# Side-chain swaps in a minibinder against the ribonuclease P protein component

The target was the ribonuclease P protein component from Eubacteriales: MERLKKNYQYQYVYKNGVSASDKYFTVIAAKSGGGPRFGFSVSKKYGKAVARNRLRRRLKECCRLLSPCIRAGFAFVVIPHAPAEDFSEIKKSLTALFKRHKAWIGEECES

The starting minibinder was: QNEYEKVKEIARKILLKNRGKIQERSLGEWVKMVRRELKKAGLTDVPDEALYELIIEFIAELRSANQ

Here is the predicted structure of the unmutated complex.
């Protein structure tokens, strides 16, 4: 799984990306060569540093599992804004958001 | 400061007026709309990064209120 690492990569996605949101997450998607690439932005409002780092780790693992089902040519920033309790809820939400961005490779990955 | 509170109110009003378009516009487009109104109010020293964070925050708040 490729990651956004530098601030200018995050800024590119913010400026040029289209957002899709549900009650748990906002996913911003911008067209970008190669990839797919993933960035994670957890606001200080979400909670204390320990809670934020734990959530980043869970989101990284979920996107790592989903990345074979996500088409190349996109860079994403995943932004949590409400607690998601179960990994299965995180996976369902992010899958739906990637589908809304038309970045999902199809039914083969859902089974 | 009082100026930052005015920046927040301007951004909130724009997002509320256009809430049906939240999933159609880029954050860059939202920043441009907010910055136009900030310029009319003489609030020109706000960096784009601060506006992105503020807009993301309000999008999250609007989603929570609708749930």
């Amino acid at each position: 799984m490729e990651r956004l690492k530098k601030n200018y990569q995050y800024q590119y996605v913010y400026k040029n990306g289209v957002s899709a949101s549900d009650k748990y997450f906002t996913v911003i998607a911008a067209k970008s060569g190669g990839g797919p690439r993933f960035g994670f932005s957890v606001s200080k409002k979400y909670g204390k540093a320990v809670a934020r780092n734990r959530l980043r780790r869970r989101l990284k693992e979920c996107c790592r599992l989903l990345s074979p089902c996500i088409r190349a040519g996109f860079a994403f920033v995943v932004i949590p804004h409400a607690p998601a309790e179960d990994f299965s809820e995180i996976k369902k939400s992010l899958t739906a958001l990637f589908k809304r961005h038309k970045a999902w490779i199809g039914e083969e990955c859902e089974s | 400061q009082n100026e930052y509170e005015k920046v927040k109110e301007i951004a909130r009003k724009i997002l509320l007026k256009n809430r049906g378009k939240i999933q159609e516009r880029s954050l860059g487009e939202w920043v441009k709309m907010v910055r136009r109104e900030l310029k009319k109010a003489g609030l020109t020293d706000v960096p784009d990064e601060a506006l992105y964070e503020l807009i993301i925050e309000f999008i999250a708040e609007l989603r929570s209120a609708n749930q």

All structures and binding outcomes described here were predicted by computation rather than measured.

## I to P at position 56, E to Q at position 57, R to Y at position 63

In the binder's third helix, I56 contacted target Y14 and I79, E57 formed a salt bridge with target K45, and R63 lay against target S21 and H81. The swaps rendered the binder less potent in predicted binding, so the starting design remained the current lead. No reliable complex emerged, perhaps because proline disrupted the helix.

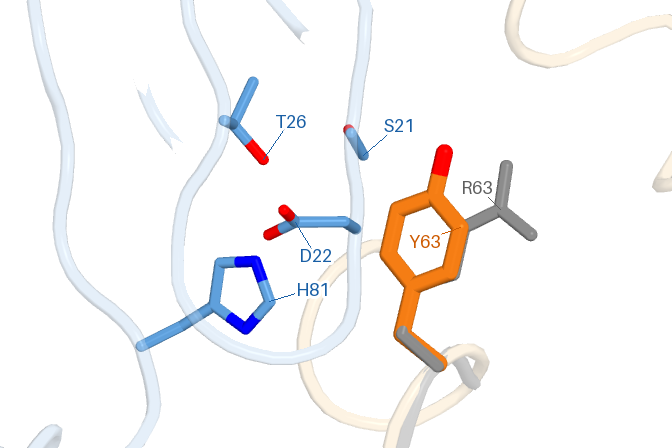
R to Y at position 63, overlaid on the earlier pose, with the old side chain gray, the new orange, and target S21, D22, T26 and H81 blue. The close-ups each come from a single predicted structure, whose polar contacts are dashed; the text follows the consensus of the predictions, so the two can differ.

## L to Y at position 27, Y to R at position 52

Binder L27, in the second helix, touched target Y14 and I28, while Y52, in the third, touched target Y14 and K15. With these swaps introduced, predicted affinity fell. The variant could not be placed with confidence; added bulk and charge may have disturbed the nonpolar packing around target Y14.

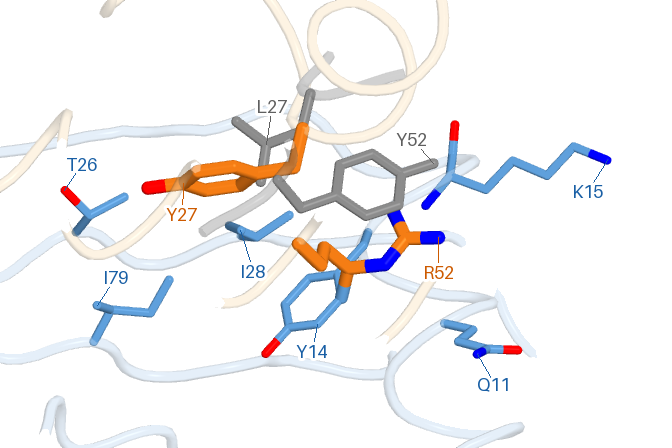
L to Y at position 27 and Y to R at position 52, with target Y14, K15 and I28.

## E to G at position 24, R to L at position 63

Binder loop residue E24 grazed target V18, and R63 rested on target S21 and H81. Predicted affinity was maintained, and neither swap was kept. G24 made a backbone hydrogen bond with target S19, while L63 retained only target S21, so gain and loss may have cancelled.

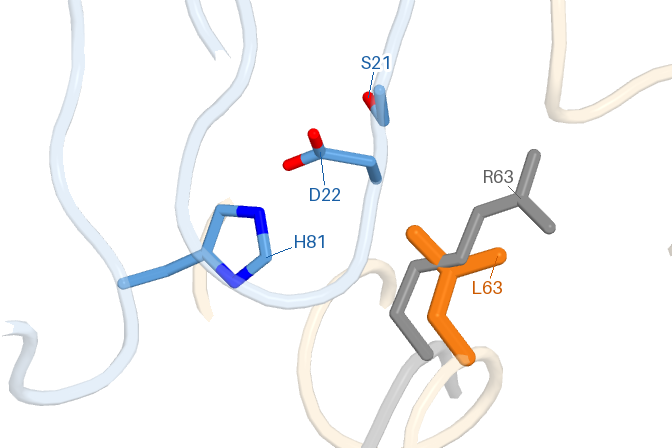
R to L at position 63, with target S21, D22 and H81.

## L to I at position 27, G to E at position 28, Y to E at position 52

Binder L27 met target Y14 and I28; Y52 and, faintly, G28 met target Y14 and K15. The variant was predicted to be a worse binder than the current lead. Its placement was uncertain, possibly because two new carboxylates suited this largely nonpolar patch poorly.

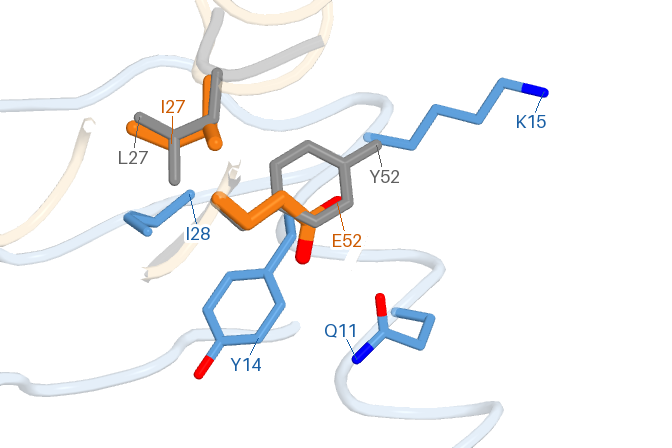
L to I at position 27 and Y to E at position 52, overlaid on the earlier pose, with target Y14, K15 and I28.

## Y to V at position 52, E to N at position 57

Binder Y52 lay against target Y14 and K15, and E57 paired with target K45. The swaps made modelled binding weaker. No dependable pose was found, though valine's shorter reach and the loss of charge were plausible causes.

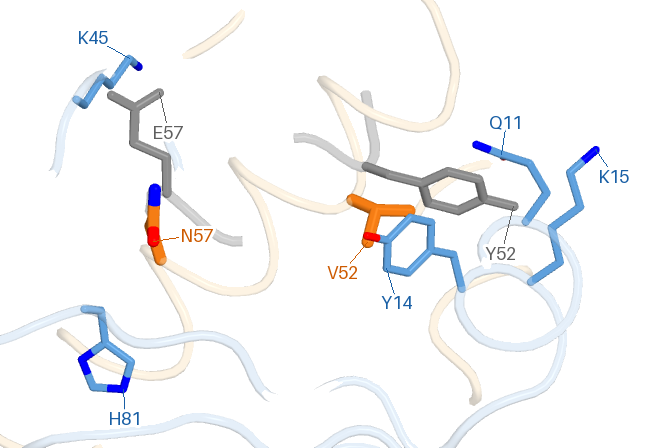
Y to V at position 52 and E to N at position 57, with target Y14, K15 and K45.

## Q to E at position 23, Y to L at position 52

Binder loop residue Q23 skimmed target V18, S19 and R100, while Y52 contacted target Y14 and K15. With both swaps introduced, predicted affinity held steady, and the current lead stood. E23 touched target A20 and formed a salt bridge with target R100, perhaps offsetting the reduced packing of L52, which kept only target Y14.

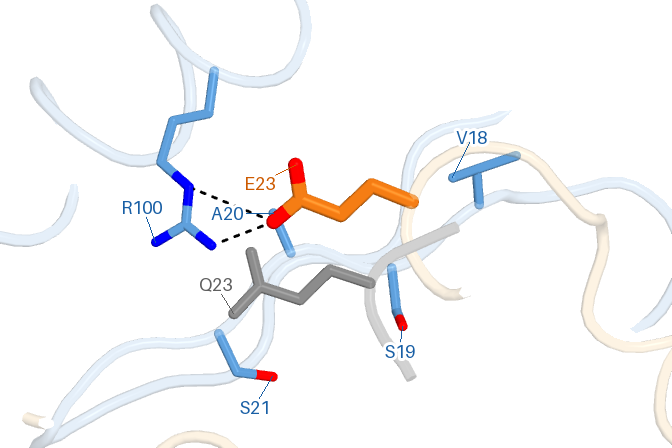
Q to E at position 23, with target A20 and R100.

## S to T at position 26, L to I at position 62, R to E at position 63

Binder loop residue S26 touched target N16, L62 had no stable contact, and R63 met target S21 and H81. Predicted affinity improved greatly, and this variant became the current lead.

Binder T26 hydrogen-bonded to the backbone of target K15 and lay against target N16 and G17. E63 touched target S21, bonded to its backbone and formed a salt bridge with target R100, while I62 remained unengaged. Elsewhere, binder I59 reached target S19 and S64 bonded to the backbone of target D22, although E57 lost its bridge to target K45. Reversing the charge near a target arginine probably helped, but this step did not isolate that effect.

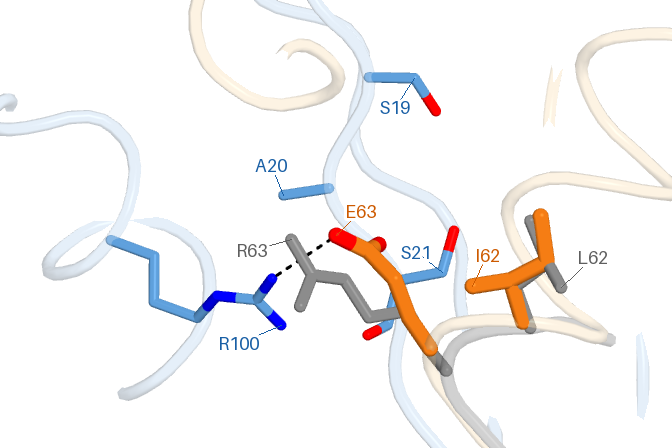
R to E at position 63 and L to I at position 62, with the old binder overlaid on the new pose near target S21 and R100.

## G to L at position 28, A to E at position 60

Binder G28 now shared a backbone hydrogen bond with target K15, and A60 touched target H81. The variant was predicted to bind far worse than the current lead. No trustworthy complex was obtained, suggesting that at least one site lacked room for a larger residue.

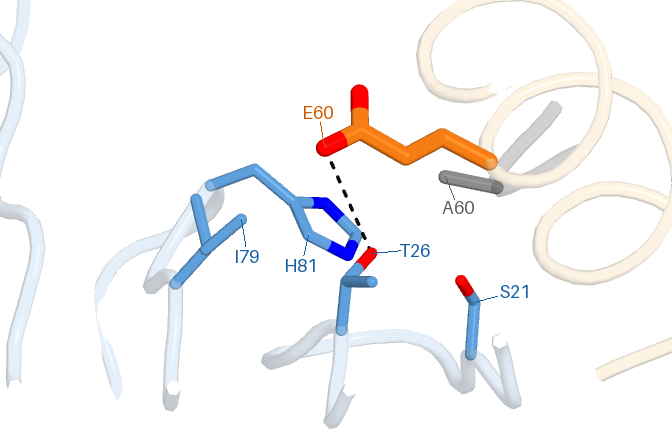
A to E at position 60, with target I79 and H81.

## L to N at position 27, I to T at position 56, S to P at position 64

Binder L27 and I56 shared target Y14 and I28, with I56 also reaching target T26 and I79. L27 and S64 bonded to the target backbone at G17 and D22, respectively. The swaps rendered the binder far less potent in predicted binding.

N27 kept the backbone bond but traded packing for hydrogen bonds to target Y14 and S19. T56 only brushed the target, and P64 touched target D22 and K23 without a hydrogen bond. The new polar contacts apparently could not compensate for these losses.

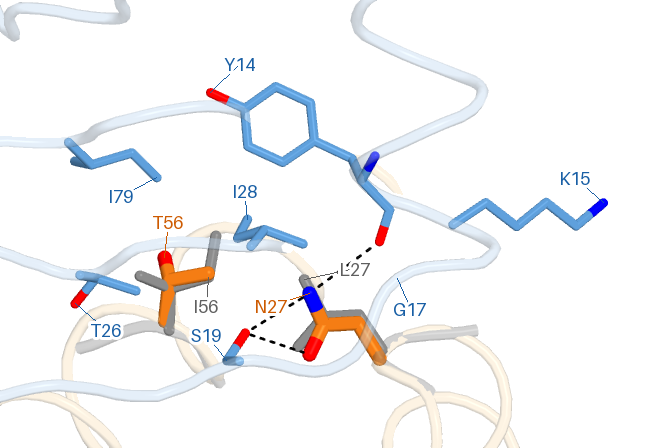
L to N at position 27 and I to T at position 56, with target Y14, S19 and I28.

## Q to E at position 23, I to A at position 59

Binder Q23 lightly touched target V18, S19, A20 and R100, and I59 rested on target S19. With these swaps introduced, predicted affinity rose, and both entered the current lead. E23 again contacted target A20 and bridged to target R100, whereas A59 scarcely reached target S19. A second carboxylate at that arginine plausibly outweighed the lost packing, although E23 had earlier been part of a neutral pair.

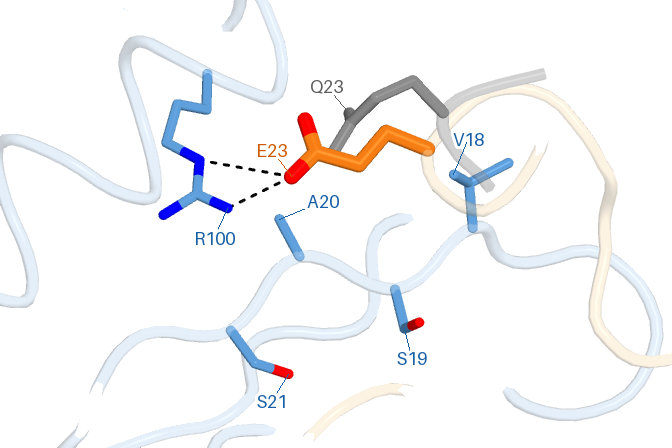
Q to E at position 23, with target S19, A20 and R100.

## G to E at position 28, E to Q at position 63

Binder G28 and E63 bonded to the target backbone at K15 and S21, respectively, and E63 paired with target R100. Predicted affinity worsened sharply. Both hydrogen bonds survived and both residues gained contacts, but neutral Q63 lacked the salt bridge, and binder Y52 lost target Y14. The missing charge, crowding at position 28, or both may have been responsible.

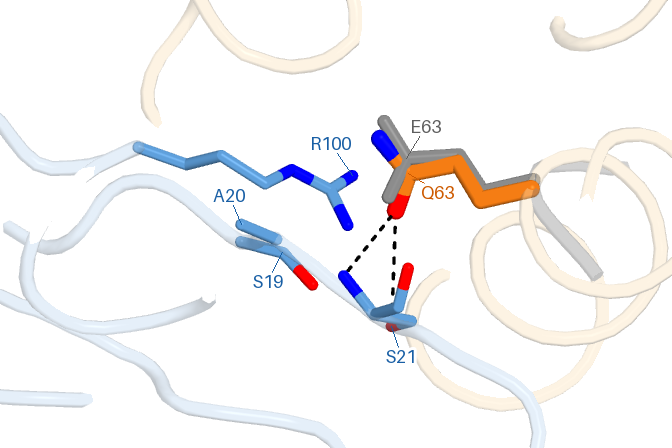
E to Q at position 63, with target A20, S21 and R100.

## E to R at position 49, E to P at position 63

In the binder's third helix, E49 grazed target Q11, and E63 held target S21 and R100. The variant was a worse predicted binder than the current lead. Neither new residue made a lasting contact, and binder S64 and Q67 lost their interactions with target D22, suggesting that proline loosened the end of the helix.

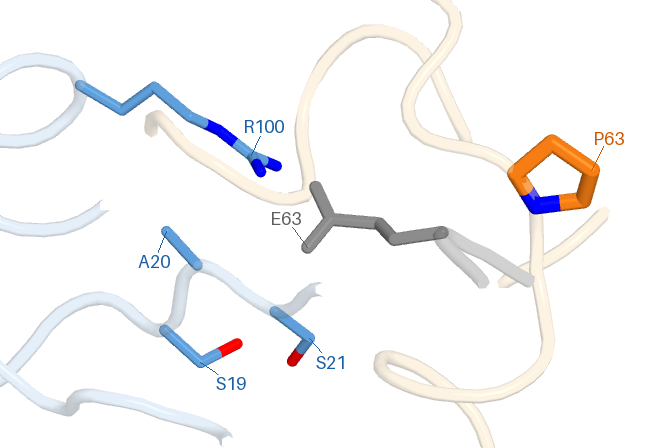
E to P at position 63, with target S21 and R100.

## E to D at position 23, L to F at position 27

Binder E23 engaged target A20 and R100, while L27 touched target Y14 and bonded to target G17. The swaps made modelled binding far weaker. D23 lost the salt bridge, probably being too short. F27 lay against target S19 and I28 instead of Y14, which binder I56 also lost, so the ring may have distorted their shared packing.

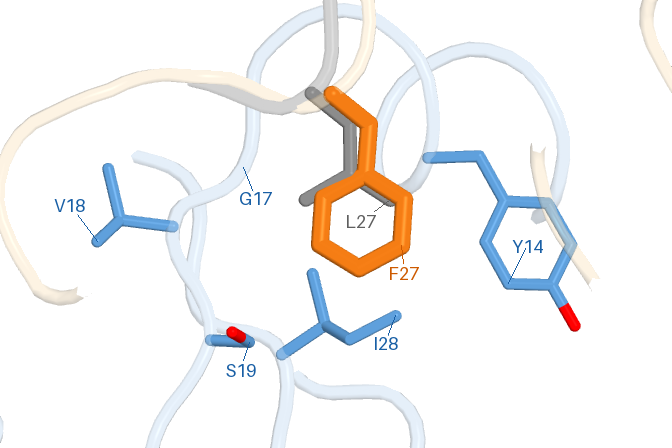
L to F at position 27, with target Y14, S19 and I28.

## Y to F at position 52, A to L at position 60, E to P at position 63

Binder Y52 contacted target Y14 and K15, A60 met target H81, and E63 held target S21 and R100. With the swaps introduced, predicted affinity fell steeply. F52 and L60 kept their partners, while P63 disengaged and the target D22 contacts vanished again. The contacts did not explain why this loss exceeded that of the earlier P63 variant.

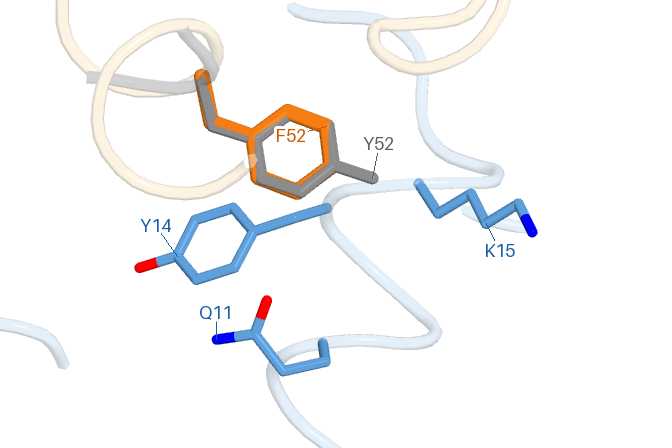
Y to F at position 52, with target Q11, Y14 and K15.

## T to W at position 26, L to Y at position 27, I to L at position 56

Binder T26 ran along target K15 to G17, L27 met target Y14 and G17, and I56 touched target Y14, I28 and I79. Computed affinity worsened greatly. No convincing binding arrangement remained, possibly because two large rings obstructed the close approach of the backbones.

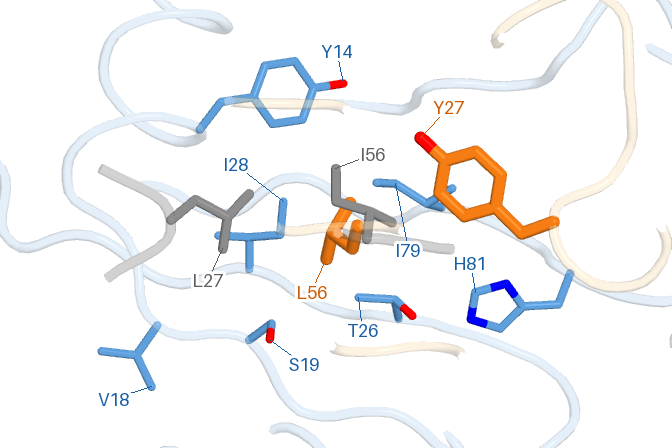
I to L at position 56 and L to Y at position 27, with target Y14, I28 and I79.

## E to L at position 23, I to T at position 56

Binder E23 engaged target A20 and R100, and I56 sat against target Y14, I28 and I79. The variant was expected to bind worse than the current lead. L23 kept only target A20, and T56 touched only target T26. Binder E57 regained its bridge to target K45, apparently too little to replace the lost charge pair and hydrophobic contacts.

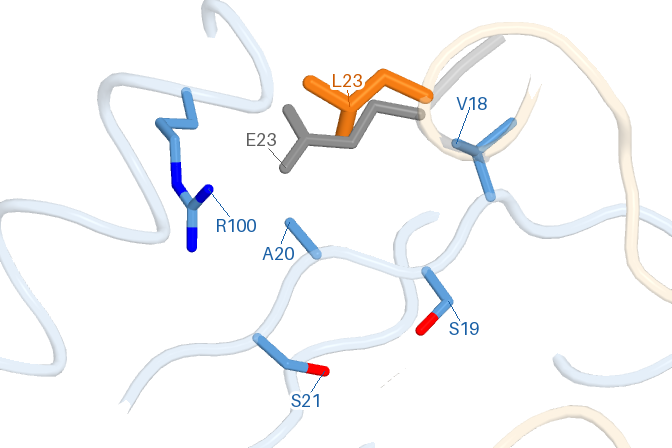
E to L at position 23, with target A20 and R100.

## Y to L at position 52, S to V at position 64

Binder Y52 touched target Y14 and K15, and S64 bonded to the backbone of target D22. The swaps rendered the binder more potent in predicted binding, and both joined the current lead. L52 kept target Y14, V64 rested against target D22, and binder L27 regained target I28, although contacts from binder T26 to target G17 and binder A60 to target H81 lapsed. A better nonpolar fit may have outweighed the lost hydrogen bond.

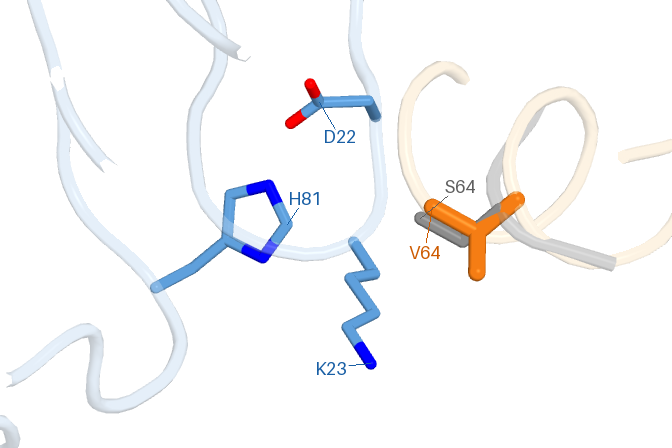
S to V at position 64, with target D22, K23 and H81.

## K to R at position 6, L to V at position 27, E to T at position 63

Binder K6, in the first helix, had no stable contact; L27 met target Y14, G17 and I28, and E63 held target S21 and R100. With these swaps introduced, modelled affinity fell. R6 stayed unengaged, V27 kept only its backbone bond, and T63 merely touched target S21. Reduced packing and the missing salt bridge were the likely causes.

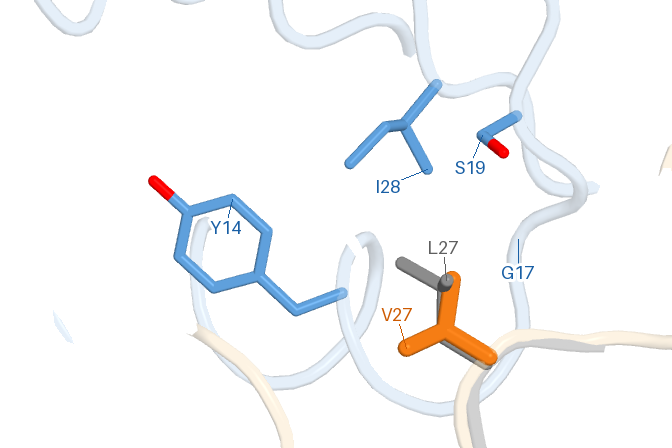
L to V at position 27, with target Y14, G17 and I28.

## I to A at position 56, E to T at position 63, N to Q at position 66

Binder I56 contacted target Y14, I28 and I79, E63 held target S21 and R100, and N66 had no regular partner. Predicted affinity worsened. A56 only grazed target I28, T63 kept just a packing contact with target S21, and Q66 remained free. The loss probably arose at position 56, 63 or both.

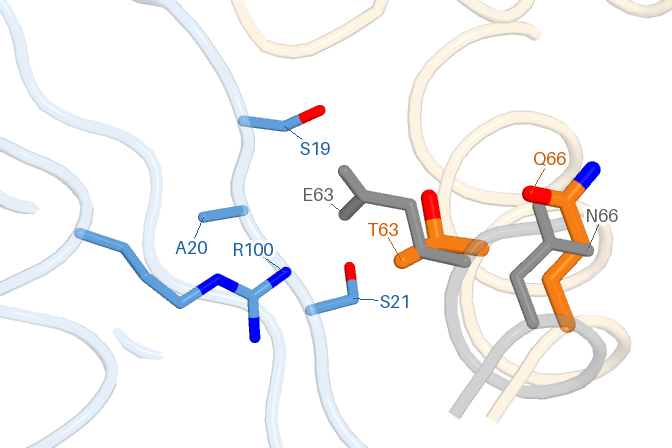
E to T at position 63 and N to Q at position 66, with target S21 and R100.

## The resulting design and what the predictions favored

The best design carried E23, T26, L52, A59, I62, E63 and V64, and was predicted to bind far better than the start, through a confidently modelled interface: QNEYEKVKEIARKILLKNRGKIEERTLGEWVKMVRRELKKAGLTDVPDEALLELIIEFAAEIEVANQ

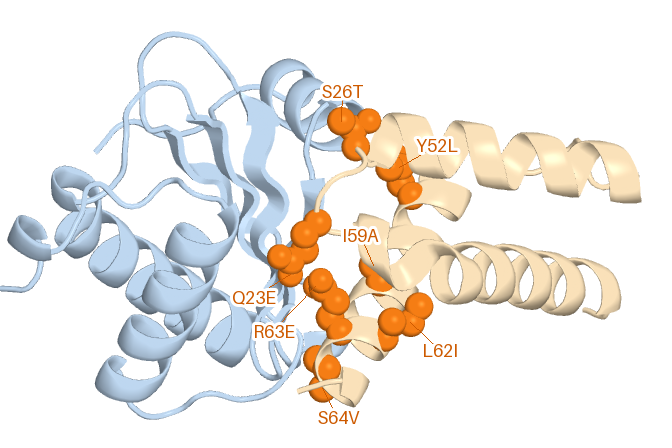
The final complex, with the target pale blue, the binder pale orange and side chains that differ from the start as orange spheres.

Because every step combined swaps, preferences at single positions remained inferences. The predictions favored glutamate at binder positions 23 and 63, both paired with target R100, with E63 also bonding to the backbone of target S21. They also favored an aliphatic cluster of binder L27, L52 and I56 around target Y14, extending to target I28 and I79. Tyrosine was serviceable at position 52, but every variant that replaced L27 or I56 fared worse.

Binder L27 and G28 supplied backbone hydrogen bonds to target G17 and K15, a close approach that appeared to suit threonine at position 26 and glycine at 28. At the binder's far end, V64 and Q67 rested on target D22. The predictions argued against bulky residues at binder positions 26, 28 and 60, aromatic, smaller or polar replacements for L27, smaller or polar ones for I56, shortening or neutralizing either glutamate, and proline in the third helix.